# Designing a minibinder for a Campylobacter methyltransferase

The target is malonyl-[acp] methyltransferase from Campylobacter: MKFKSAKFYDLYAKPQIYAANALIQSLKDYRQNFKDIYEIGAGSGVLTRLIIDNLSYENLILNDLYESEFMSKFRTQIGDISNLQIQNRQDLIISSSVFQWINALENLANRLKFSLKSGGILAFSIFIDGTLRELSSFTNQGLEYKNLAQLKAIFGKKFEILTIKEQEIKLKFSNLKELLTHLKHTGVNNIKGEFKLTKSSYKALNSHFNDDFSLSYKFAILILKN

The starting binder is an 84-residue, three-helix protein: MSFEEFLDRLFLIAEDIIDEAEESLDPEMAAQFTLAVILIMIQFQMQFYRNYGEYRDPEERERFMEEMLREFERELRESLRRFQ

A model of the two together, with the target as the first chain:
């Protein structure tokens, strides 16, 4: 999840910012007051700041694979959430833009069910199929995202679904260079260097986009009751 | 090896193979291949992240990282051959 300083991550995390805001607003339609909150994949604190600003709570624990400088100011449980035991049952388990990185999502869903209090809420956003379709359609190379039907099948068996919906944002870039620069920062890293393309190859790539330098990001929001 | 070092090594592999593509393919095909490489890199980062926590022993994690780098190179070279 977090592999660079929080500062670099925030500079290139615009789709995640939209997803976190949409998640918090959807959650507030059901509940704003919780005693115990656990955040999975806190990273640089995009969702954490929204929790602080929008929800009432007594206890907040932040999880991530690695402890960021931002997280050092909070109670934390550092490690891979797939292998950690959440010690106390929670009123809210919340995560934004993290679950697409989890391999055995059904196993995680099972474990989170037992980490929630009766009537507790699991709320998350997740990037889904349709993300970066402008590239996939060109190259026949797909990305392994889940779709909404798969998420419903995984979580609907274990939780009451209060909300399941999807949103799409399309980022527009002024030129190909800006688009390629964004792609090098895929939200998990800041890859150094520049790919060497001949002028002819660059021109051909530029023509593919036909002056529409756009990238699509699609995410789901699930609000679930235990 | 750190995750940052792993990502840097993925990039170096990709750069070398894109250079080969620029020398052997016409510009349109080299451009398509470059986009394919970018998507394969994203997919490998996703697969790395998804499986990293499965290897709690440091030696197992190191072997996993090295195998991921070898698989990445194999995937890119197979992709390049399809553009030929």
């Amino acid at each position: 999840m977090k592999f660079k300083s929080a500062k670099f991550y925030d500079l290139y995390a615009k789709p995640q910012i939209y997803a976190a805001n949409a998640l918090i607003q959807s959650l507030k339609d059901y509940r704003q007051n919780f005693k115990d909150i656990y955040e999975i994949g806190a990273g640089s604190g995009v969702l954490t700041r929204l929790i602080i600003d929008n929800l009432s709570y007594e206890n907040l624990i932040l999880n991530d694979l690695y402890e960021s400088e931002f997280m050092s100011k909070f109670r934390t449980q550092i490690g891979d959430i797939s292998n950690l035991q959440i010690q106390n049952r929670q009123d809210l388990i919340i995560s934004s833009s993290v679950f697409q990185w989890i391999n055995a999502l059904e196993n995680l869903a099972n474990r989170l069910k037992f980490s929630l209090k009766s009537g507790g809420i699991l709320a998350f956003s997740i990037f889904i199929d349709g993300t970066l379709r402008e590239l996939s359609s060109f190259t026949n190379q797909g990305l392994e995202y889940k779709n909404l039907a798969q998420l419903k099948a995984i979580f609907g068996k274990k939780f009451e679904i209060l909300t399941i919906k999807e949103q799409e944002i399309k980022l527009k870039f002024s030129n190909l260079k800006e688009l390629l620069t964004h792609l090098k920062h895929t939200g998990v890293n800041n890859i150094k260097g520049e790919f060497k393309l001949t002028k002819s190859s660059y021109k051909a790539l530029n023509s593919h986009f036909n002056d529409d330098f756009s990238l699509s990001y699609k995410f789901a929001i699930l609000i679930l009751k235990n | 090896m750190s995750f940052e070092e792993f990502l840097d090594r993925l990039f170096l592999i990709a750069e070398d193979i894109i250079d080969e593509a620029e020398e052997s393919l016409d510009p349109e095909m080299a451009a398509q291949f470059t986009l394919a490489v970018i998507l394969i890199m994203i997919q490998f980062q996703m697969q790395f992240y998804r499986n990293y926590g499965e290897y709690r022993d440091p030696e197992e994690r190191e072997r996993f990282m090295e195998e991921m780098l070898r698989e990445f190179e194999r995937e890119l070279r197979e992709s390049l051959r399809r553009f030929q």

Binder helix 2 runs past the target's Leu205, the stretch from Leu135 to Tyr145, and Trp101. Helix 1 lies against the target loop from Asn189 to Thr198. All structures and binding effects here are computed estimates, untested by experiment.

Each variant is made from, and compared with, the best design so far, called the template. Edited positions are the binder's, and the residues they touch are the target's.

## The middle of helix 2 and its neighbours

Q: Ala14 grazes target Phe195, Leu39 rests on Leu135, Thr139, Gln141 and Leu143, and Ile42 on Leu143. Estimate whether A14M+L39I+I42T improves, impairs or maintains binding.

A: It likely impairs binding, and no reliable bound structure emerges. Branching near the backbone at 39, polarity at 42 or bulk at 14 could each disturb the greasy packing.

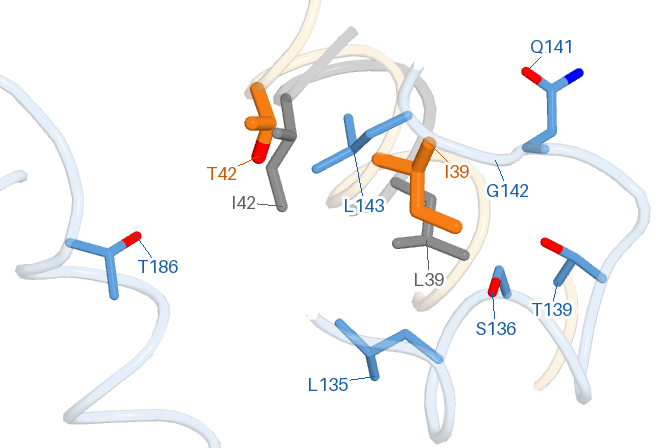
L39I and I42T near target Leu135, Gln141 and Leu143, with old side chains gray, new ones orange and target residues blue. Dashes in these pictures mark polar contacts in a single prediction; some don't hold up in repeat predictions, and the text doesn't count them.

Q: Phe11 lies along the target loop from Ile191 to Phe195, and Ala36 touches Thr139. Could you tell me whether F11R+A36H improves affinity?

A: No, predicted affinity drops, again without a trustworthy pose. Arginine may replace the aromatic ring poorly, or histidine may crowd Thr139.

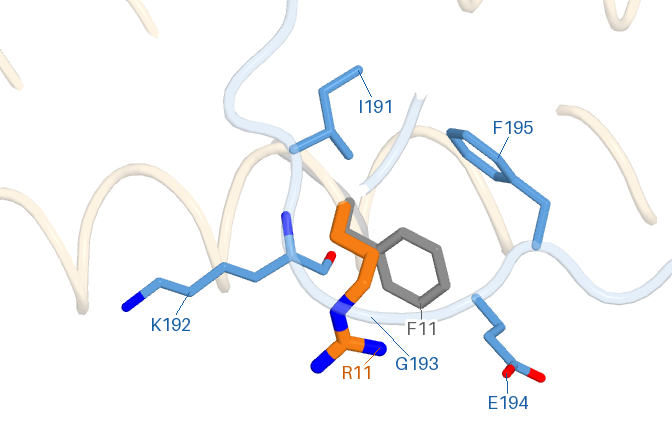
F11R beside target residues Ile191 to Phe195.

Q: Gln43 only brushes target Gly142, Leu143 and Glu144. What does Q43N do to binding?

A: It strengthens predicted binding and becomes the template. Asn43 hydrogen-bonds to the backbone of Gly142 and Glu144 and nestles against Leu143 and Glu144. One methylene shorter, it seems to hold its amide at the right distance from the loop. Binder Gln47 also gains a hydrogen bond to Glu144.

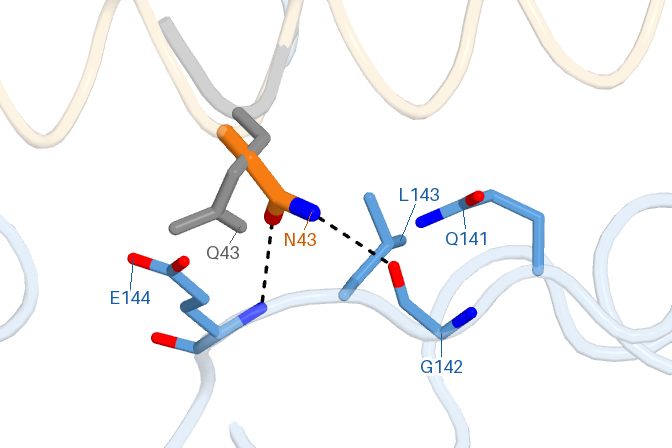
Q43N beside target Gly142, Leu143 and Glu144.

Q: Ala31 touches target Leu205, and Asn43 makes those backbone bonds. Evaluate A31V+N43Q against the template.

A: It probably underperforms. Val31 additionally reaches Ser201 and Ala204, but Gln43 loses both bonds and only leans on Glu144. This fits the previous result, though valine may share the blame.

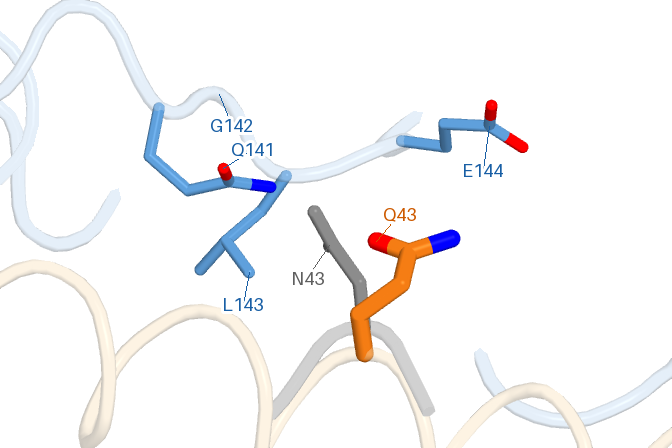
N43Q beside target Gly142, Leu143 and Glu144.

## The rim of the interface

Q: Binder Phe83, in helix 3, has no lasting target contact. Is F83Y a gain-of-affinity edit?

A: No, predicted affinity is essentially unchanged, and the template stays. Tyr83 just grazes Thr139, apparently too lightly to matter.

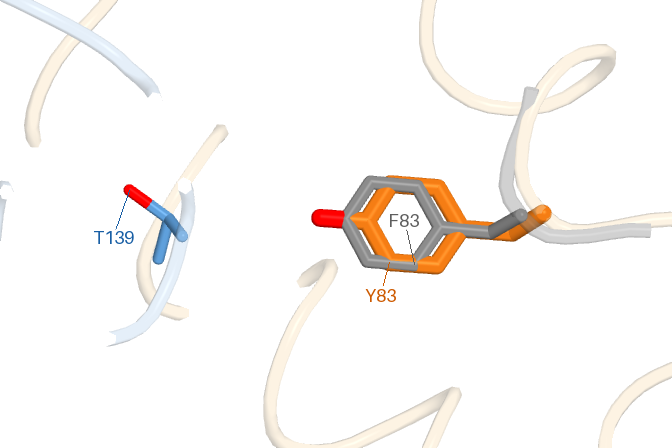
F83Y near target Thr139.

Q: Phe3 rests on target Asn190, Glu22 hydrogen-bonds to Thr198 and Ser201, and Glu60 has no steady partner. Does F3R+E22D+E60S make a better binder?

A: No, it is predicted to be much the same. Arg3 hydrogen-bonds to target Tyr66, the shorter Asp22 keeps the bond to Ser201 but loses that to Thr198, and Ser60 stays clear. Gains and losses may cancel.

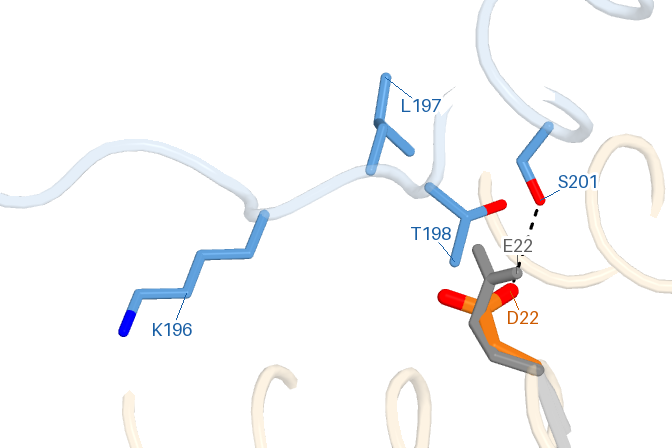
E22D near target Thr198 and Ser201.

Q: Asp19, in helix 1, makes no steady target contact. Estimate the effect of D19A on binding.

A: It likely maintains binding. Ala19 has no partner either, so this charge seems dispensable. The template stays.

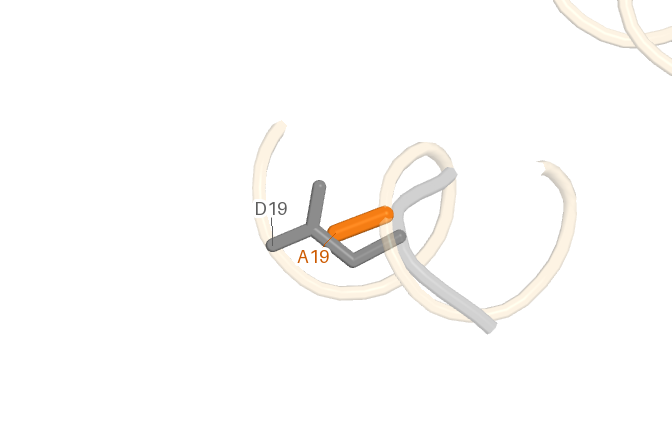
D19A, with no target residue close enough to be drawn.

Q: Glu22 hydrogen-bonds to target Thr198 and Ser201. Arg50 bonds to the backbone of Gln100 and Glu144, forms a salt bridge with Glu144 and touches Asn103. Would E22L+R50I improve affinity?

A: No, predicted affinity drops sharply. Leu22 merely rests on Thr198, and Ile50 on Trp101. The binder shifts, and its Asn43 loses the bond to Gly142. Stripping polar anchors from both ends of the interface is the likely cause, though their shares cannot be separated.

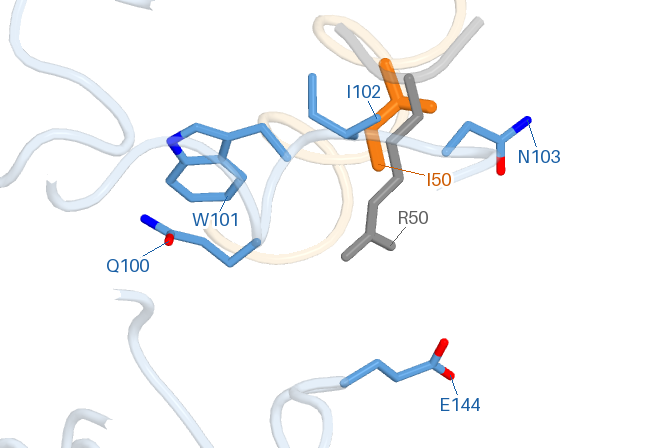
R50I near target Gln100, Trp101, Asn103 and Glu144.

Q: Pro27 touches target Ser200, Thr34 touches Leu197, and Gln45 hydrogen-bonds to the Asn190 backbone. What does P27L+T34V+Q45T do to binding?

A: It weakens predicted binding. Leu27 meets Ala204, Val34 stays on Leu197, and Thr45 touches Val188 without the backbone bond. Threonine may be too short to reach, but binder Leu35 also leaves Leu135, and no edit is isolated.

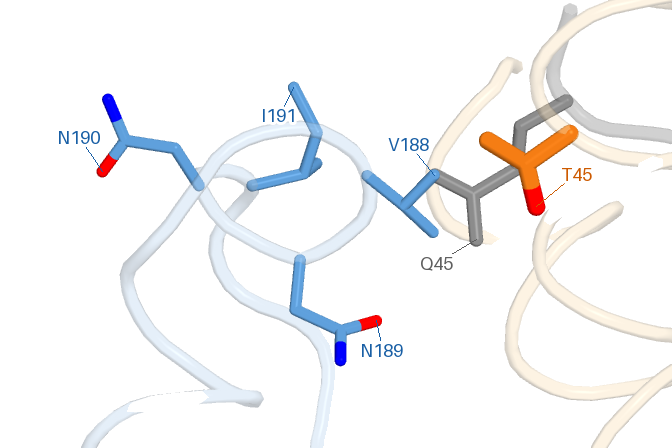
Q45T beside target residues Val188 to Ile191.

## Around target Leu143 and Glu144

Q: Gln47 hydrogen-bonds to target Glu144, while binder Phe83 has no steady contact. How does Q47R+F83Y compare with the template?

A: It probably outperforms it, and both edits are carried forward. Arg47 forms a salt bridge with Glu144 as binder Arg50 gives up its own, and Tyr83 grazes Thr139. Since F83Y alone changed little, the gain probably comes from Arg47, which may be better placed to meet the acid.

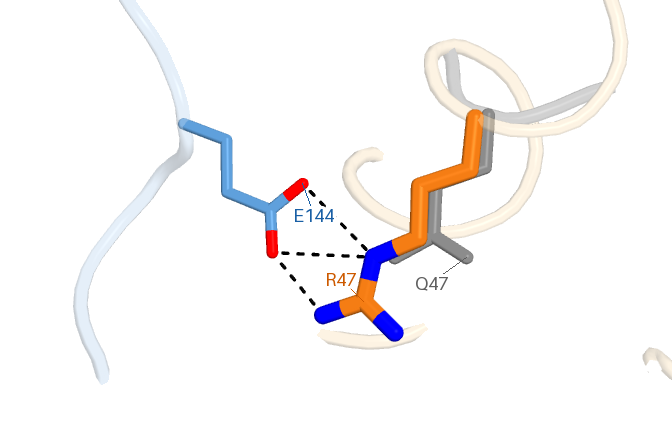
Q47R beside target Glu144.

Q: Leu39 sits against target Leu135, Ser136, Gln141 and Leu143, and Ile42 against Leu143 and Asn189. Is L39R+I42L a gain in affinity?

A: No, it greatly reduces predicted affinity. Arg39 hydrogen-bonds to Ser137 and to the backbone of Leu135 and Gln141, while Leu42 keeps only Leu143. The new bonds may not repay the cost of placing a charge between leucines, and the altered shape at 42 could also hurt.

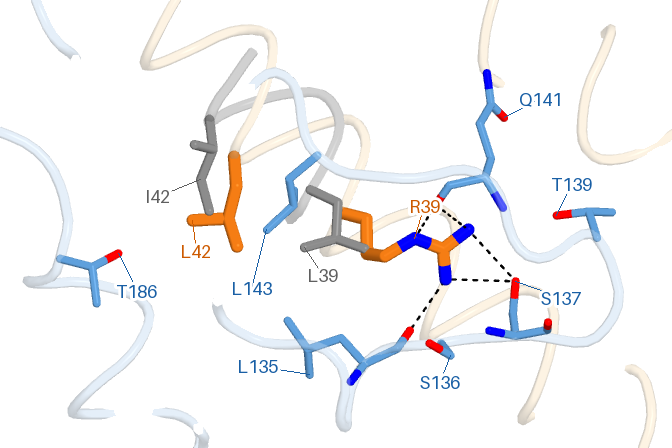
L39R and I42L near target Leu135, Ser137, Gln141 and Leu143.

## Along helices 1 and 2

Q: Phe11 covers target Ile191, Gly193, Glu194 and Phe195. Does F11W make a better binder?

A: No, the prediction is about the same, and the template stays. Trp11 covers the same residues, while binder Asp8 loses a salt bridge to Lys192, and binder Ala14 and Met41 leave Phe195. The larger ring seems tolerated without adding anything overall.

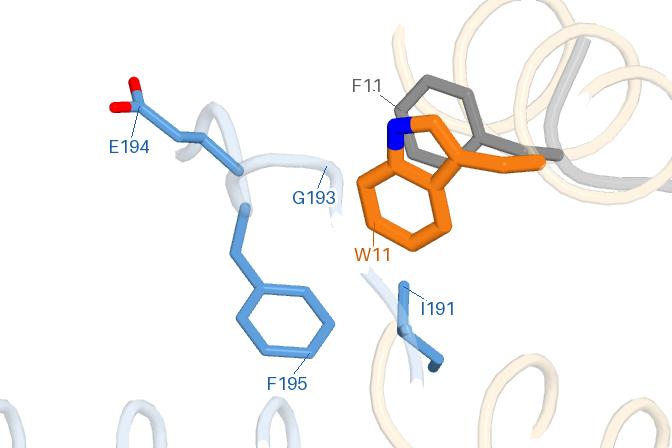
F11W against target Ile191, Gly193, Glu194 and Phe195.

Q: Phe3 now lacks a steady contact, Phe11 covers that same loop, and Ala30 brushes target Ser201. Estimate how F3R+F11W+A30L affects binding.

A: It likely improves binding and becomes the template. The binder shifts, with Leu30 lying on Ser200, Ser201 and Ala204, Trp11 hydrogen-bonding to the Lys192 backbone, and Arg3 grazing target Tyr66. Leucine plausibly fills space that alanine left empty. The other two edits appeared in neutral variants, but A30L is never tested alone, so the gain may need the combination.

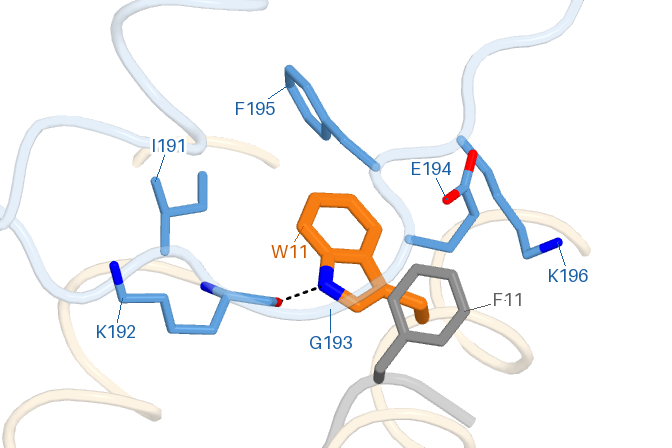
F11W beside target residues Ile191 to Lys196.

Q: Tyr49 rests on target Asn190. Can you tell me whether Y49K improves affinity?

A: No, predicted affinity is steady, and the edit is not kept. Lys49 still touches Asn190 and also reaches Trp101, suggesting that a long aliphatic stem can stand in for the ring.

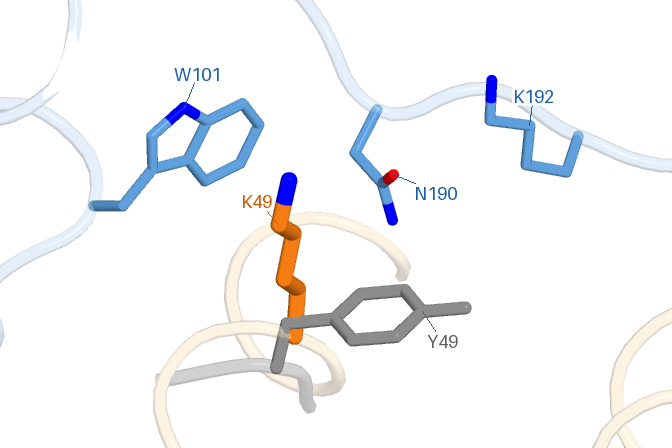
Y49K near target Trp101 and Asn190.

Q: Arg3 grazes target Tyr66, Thr34 touches Ser201 and Leu205, and Leu35 sits against Leu135, Leu205 and His208. What does R3I+T34K+L35N do to binding?

A: It greatly weakens predicted binding and leaves no credible pose. A charge at 34 and an amide at 35 probably suit the leucine-lined surface poorly, though the three edits cannot be told apart.

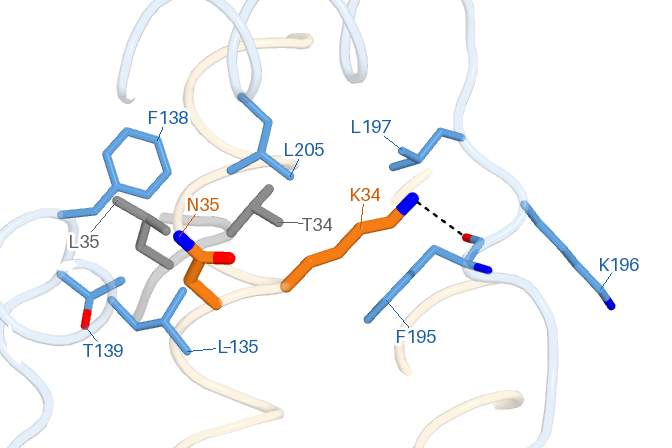
T34K and L35N near target Leu135, Phe195 and Leu205.

## What the target wants

The best design carries F3R+F11W+A30L+Q43N+Q47R+F83Y. It is predicted to bind far better than the start, with a confidently modelled interface: MSREEFLDRLWLIAEDIIDEAEESLDPEMLAQFTLAVILIMINFQMRFYRNYGEYRDPEERERFMEEMLREFERELRESLRRYQ

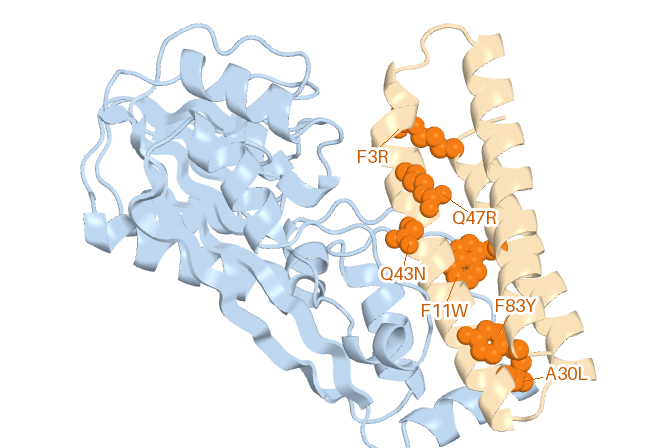
The final complex, with the target pale blue, the binder pale orange and side chains that differ from the start as orange spheres.

The predictions favor a hydrophobic strip on helix 2, with binder Leu30 against the target helix at Ala204, and Leu35, Leu39 and Ile42 covering target Leu205, Leu135 and Leu143. On helix 1 they favor an aromatic ring at 11, either phenylalanine or tryptophan, along the Ile191 to Phe195 loop.

Around this core, they favor polar groups of the right reach. The clearest case is asparagine at 43, bonding to the target's Gly142 and Glu144 backbone, followed by arginine at 47 for the Glu144 side chain. Evidence from combined edits also supports keeping binder Arg50, Gln45 and an acid at 22. Binder positions 19, 49 and 83 tolerate the changes tried.

The predictions disfavor variants that put charged or polar residues into the hydrophobic strip, or swap the polar anchors for greasy ones. Extra hydrogen bonds, as with binder Arg39, do not guarantee stronger predicted binding.